User: The target is a CBS domain-containing protein from Pseudonocardia.

Target sequence: MKAGDIVEQLPTVTTADLVSTAVRLMAQAHLPGLIIVDEQSRPRTVLPGTQVLRLSVPRTHQEDPALVRTIDEPHADAFWQELGDLTVGDCLPRPPARPATVPPEATLLEVAALMARLRSPLVAVVDRAGVLVGAITLERLLRTLAAAEPGG

Starting minibinder: HNEEEEAEERFRPTLAVILTLVKEIRQYMIEEAGELSNEEIEEELEEMFEEIKEWALEKVAEEYKDIVESLLDLMFEMSLDEILLAKAQ

Expert: All structures and binding effects here are computational predictions, with no experimental measurements behind them.

User: What do the binder replacements M78H and Q89W do in the first round?

Expert: The pair ranks far better and becomes the template, the design that further replacements build on. In helix 3, M78 lay against target P32, P121 and L138; H78 instead meets L31 and P32 and hydrogen-bonds to the backbone of target H30. In the binder's tail, Q89 only grazed target A27, whereas the broad W89 ring rests on A27 and W80. Either replacement could drive the gain.

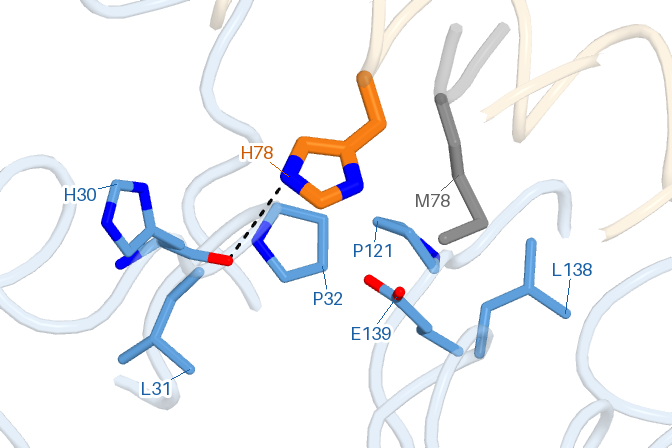
M78H near target H30, L31 and P32, with the old side chain gray, the new one orange and target residues blue. Only one of the repeated predictions is pictured each time, with dashes for its possible hydrogen bonds; the discussion ignores those that don't recur across predictions.

User: What about D81F in helix 3?

Expert: It is predicted to stabilize the complex and is kept. D81 hydrogen-bonded to the backbone of target T50. F81 gives that up, retains target L53 and adds M26 and G49, suggesting that this largely nonpolar patch prefers a ring to a charge.

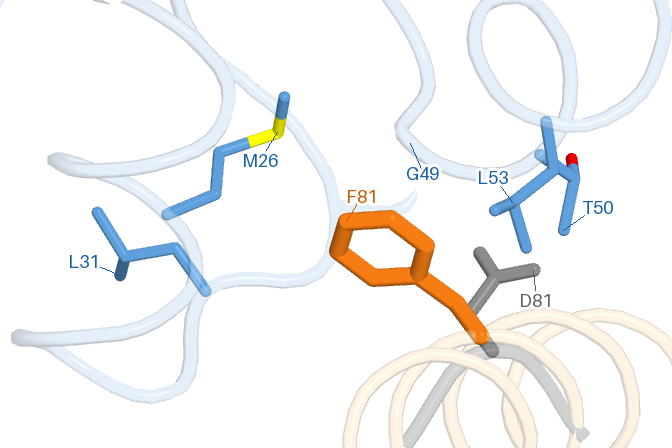
D81F among target M26, G49, T50 and L53.

User: And S70W, E77S and E82Q together?

Expert: They rank far worse, so the template stays. In helix 3, S70 touched target A116, E77 touched T50, and E82 hydrogen-bonded to H30. The variant cannot be placed reliably on the target, so contacts cannot explain the drop.

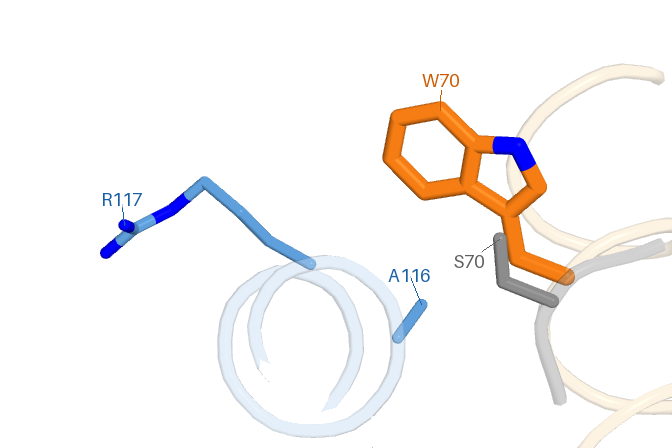
S70W beside target A116 and R117.

User: How do K23D, N38F and E69S fare?

Expert: The modelled interaction gets stronger, and all three enter the template. None of the old side chains held a steady contact. Now D23 in helix 1 forms a salt bridge with target R143, whose positive charge would repel a lysine, and F38 in helix 2 reaches target V57. S69 remains unengaged. Both new contacts plausibly help.

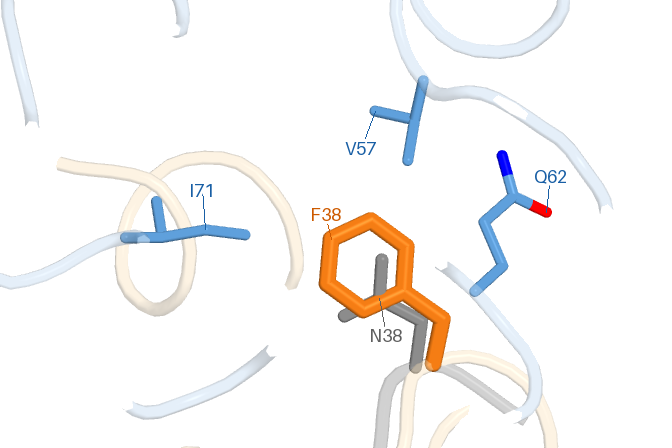
N38F with target V57, Q62 and I71.

User: What happens with E8G, L15D and E82D?

Expert: This is a far poorer predicted binder and is dropped. L15 in helix 1 nestled against target L142, L145 and A146, while D15 merely brushes A146, probably because a charge suits that greasy surface badly. The shorter D82 loses the hydrogen bond to target H30. G8 gives up a faint touch on target L109 and may loosen its helix.

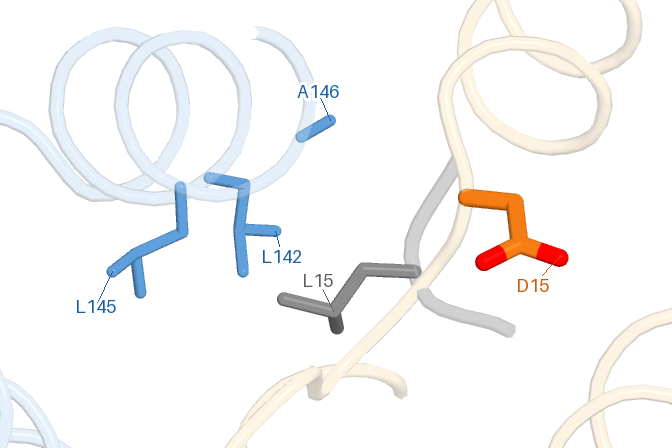
L15D facing target L142, L145 and A146.

User: What does H78F do alone?

Expert: It is predicted to destabilize the complex, so H78 stays. Phenylalanine still covers target L31 and P32 and also touches H30 and E139, but its ring cannot hydrogen-bond to the H30 backbone. That bond seems to matter more than extra packing.

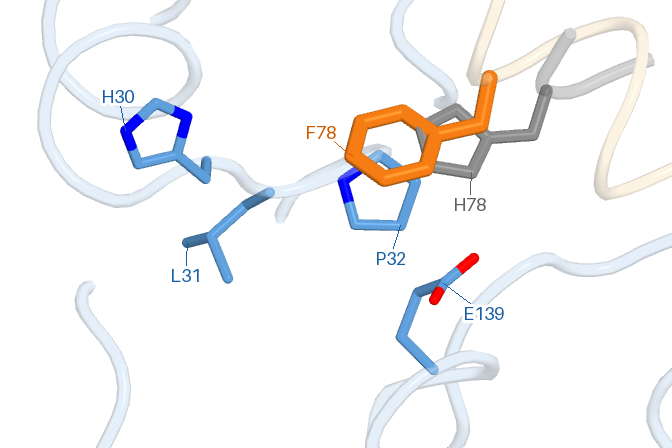
H78F beside target H30, L31, P32 and E139.

User: And I67V in helix 3?

Expert: The ranking hardly moves, and the template keeps I67. Valine sits against target A116, which isoleucine only skimmed, so either branched side chain appears adequate.

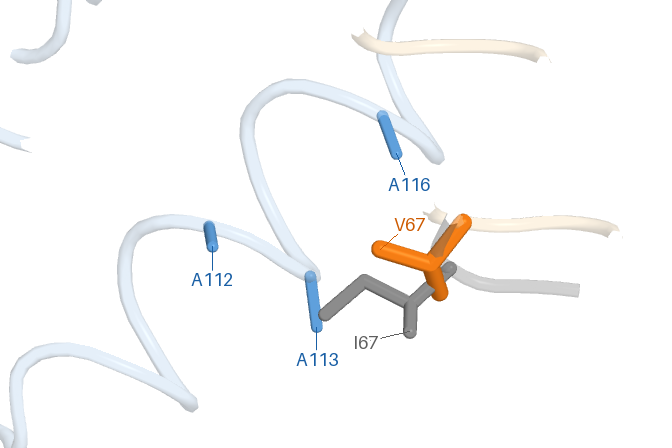
I67V near target A112, A113 and A116.

User: What comes of L19Y with E82Q?

Expert: The modelled interaction gets much weaker, and neither is kept. Y19 in helix 1 retains leucine's contacts with target L142 and R143 and adds E139, while Q82 loses the hydrogen bond to target H30. The binder's D23 salt bridge and H78 hydrogen bond also vanish. Tyrosine's bulk, the altered residue 82, or both may disturb these polar links.

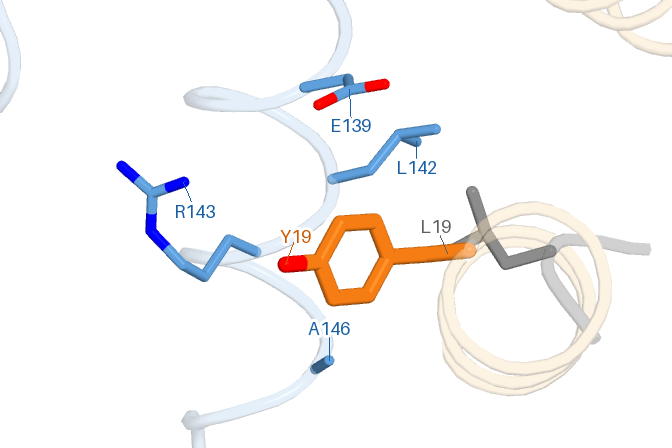
L19Y among target E139, L142 and R143.

User: How about E5V, L19Q and F81I?

Expert: This round ranks far worse and is discarded. Polar Q19 keeps target R143 but loses L142. I81 touches target G49, T50 and L53, yet no longer reaches M26 as the ring did. Residue 5 makes no lasting contact either way, so lost hydrophobic packing at 19 or 81 is the likelier cause.

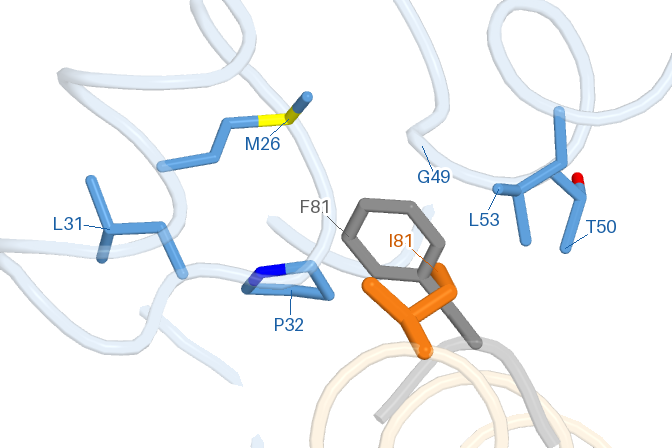
F81I with target M26, G49, T50 and L53.

User: And L19V by itself?

Expert: Predicted binding is essentially unchanged, and L19 stays. Valine touches the same target residues, L142 and R143, suggesting that a smaller nonpolar side chain suffices.

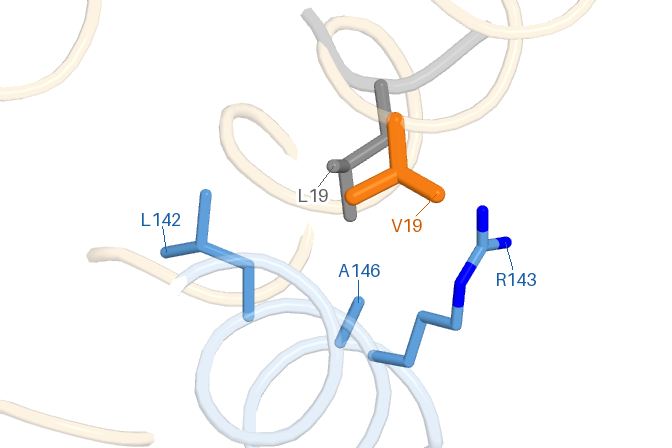
L19V facing target L142, R143 and A146.

User: What do E4A, E39K and L84T do?

Expert: They give a better predicted binder, which becomes the template. In helix 2, K39 lies against target R69, where E39 had no steady partner; since both are positive, charge does not explain this. In helix 3, T84 keeps leucine's contact with target L53 and adds V68. Residue 4 stays out of contact. Binder F38 also settles against target V68 and E73, with a backbone hydrogen bond to E73, so the gain may reflect better seating of helix 2.

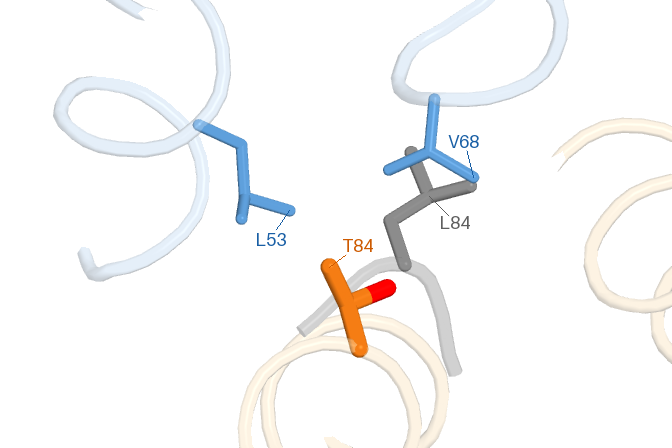
L84T beside target L53 and V68.

User: What about M75L and E77D in helix 3?

Expert: They rank about level with the template and are not adopted. L75 adds target L138 and E139 to methionine's contact with L142, and D77 touches target T50 as E77 did. Binder F38 loses its hold on target V68 and E73, perhaps offsetting the added packing.

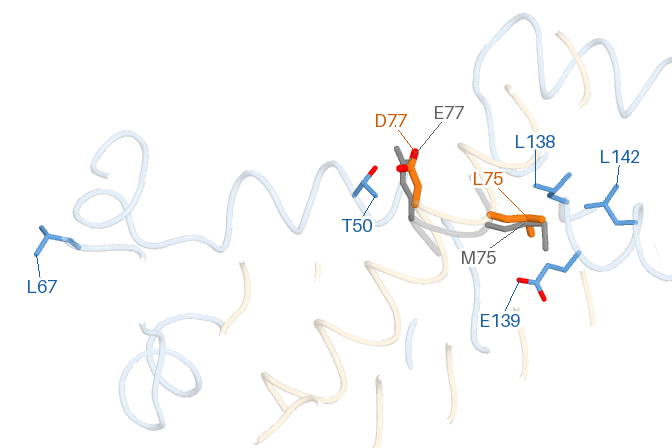
M75L and E77D with target T50, L138, E139 and L142.

User: And R26Y in helix 1?

Expert: The modelled interaction is about as strong as before, and R26 remains. Tyrosine loses the salt bridge to target E139 and finds no steady substitute, so that bridge apparently contributes little.

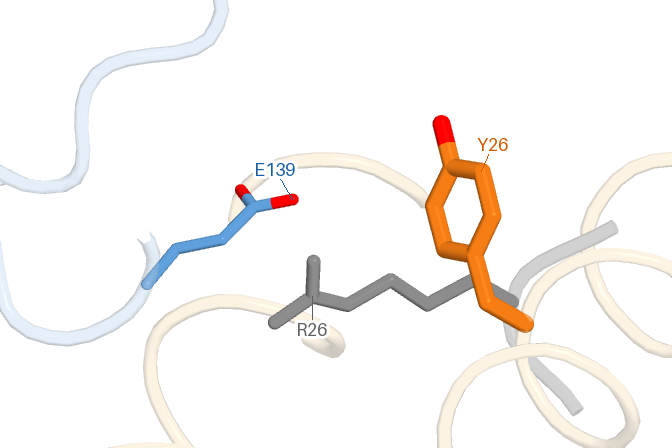
R26Y near target E139.

User: How do E8S, A16F and S70A fare?

Expert: They rank much the same, leaving the template as it is. In helix 1, residue 8 still touches target L109, and residue 16 only grazes A146 despite its new ring. A70 keeps serine's contact with target A116 and adds R119, without evident benefit.

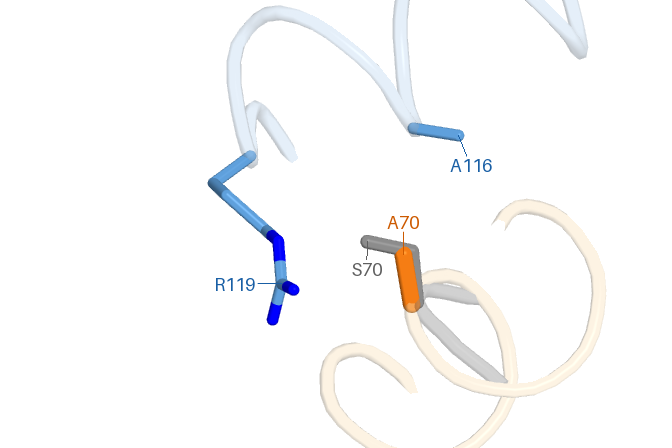
S70A beside target A116 and R119.

User: What about S70F, K87Y and W89I?

Expert: Together they are predicted to destabilize the complex greatly and are rejected. Y87 in helix 3 forfeits lysine's salt bridge with target E73, and the smaller I89 keeps target W80 but loses A27. F70 still touches target A116, while binder F38 shifts from target V68 and E73 to V57. No single replacement can be blamed.

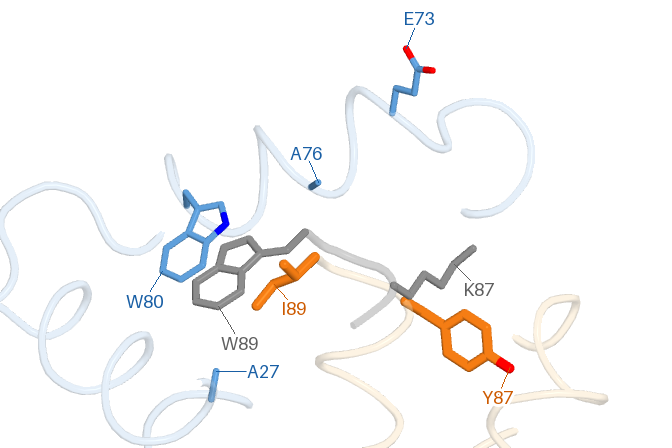
W89I and K87Y with target A27, E73 and W80.

User: Which design is best overall?

Expert: The template carrying E4A, K23D, N38F, E39K, E69S, M78H, D81F, L84T and Q89W, which ranks far better than the start.

Final sequence: HNEAEEAEERFRPTLAVILTLVDEIRQYMIEEAGELSFKEIEEELEEMFEEIKEWALEKVAEEYKDIVSSLLDLMFEHSLFEITLAKAW

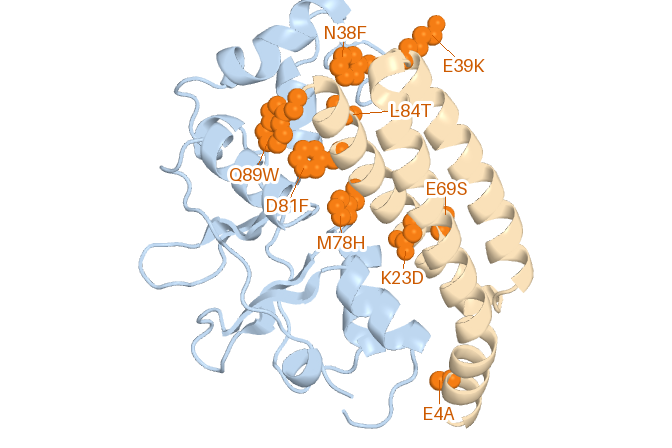
The final complex, with the target pale blue, the binder pale orange and side chains that differ from the start as orange spheres.

User: What does this target want from a binder?

Expert: Most clearly, the predictions favor a hydrogen-bonding histidine at binder position 78, facing the target H30 backbone, and phenylalanine at 81, against target M26 and L53. Grouped replacements also point to nonpolar side chains at 15 and 19 along target L142, aspartate at 23 opposite target R143, glutamate at 82 for target H30, and aromatic rings at 38 and 89. Binder L74 near target P121, and E42, E43 and E46 around target R69, also carry the modelled interface but are untested.

The predictions disfavor phenylalanine at 78. Less certainly, because these come in combinations, they argue against a charge at 15, glutamine or tyrosine at 19, large rings at 70, isoleucine at 81 or 89, and giving up binder E82 or K87.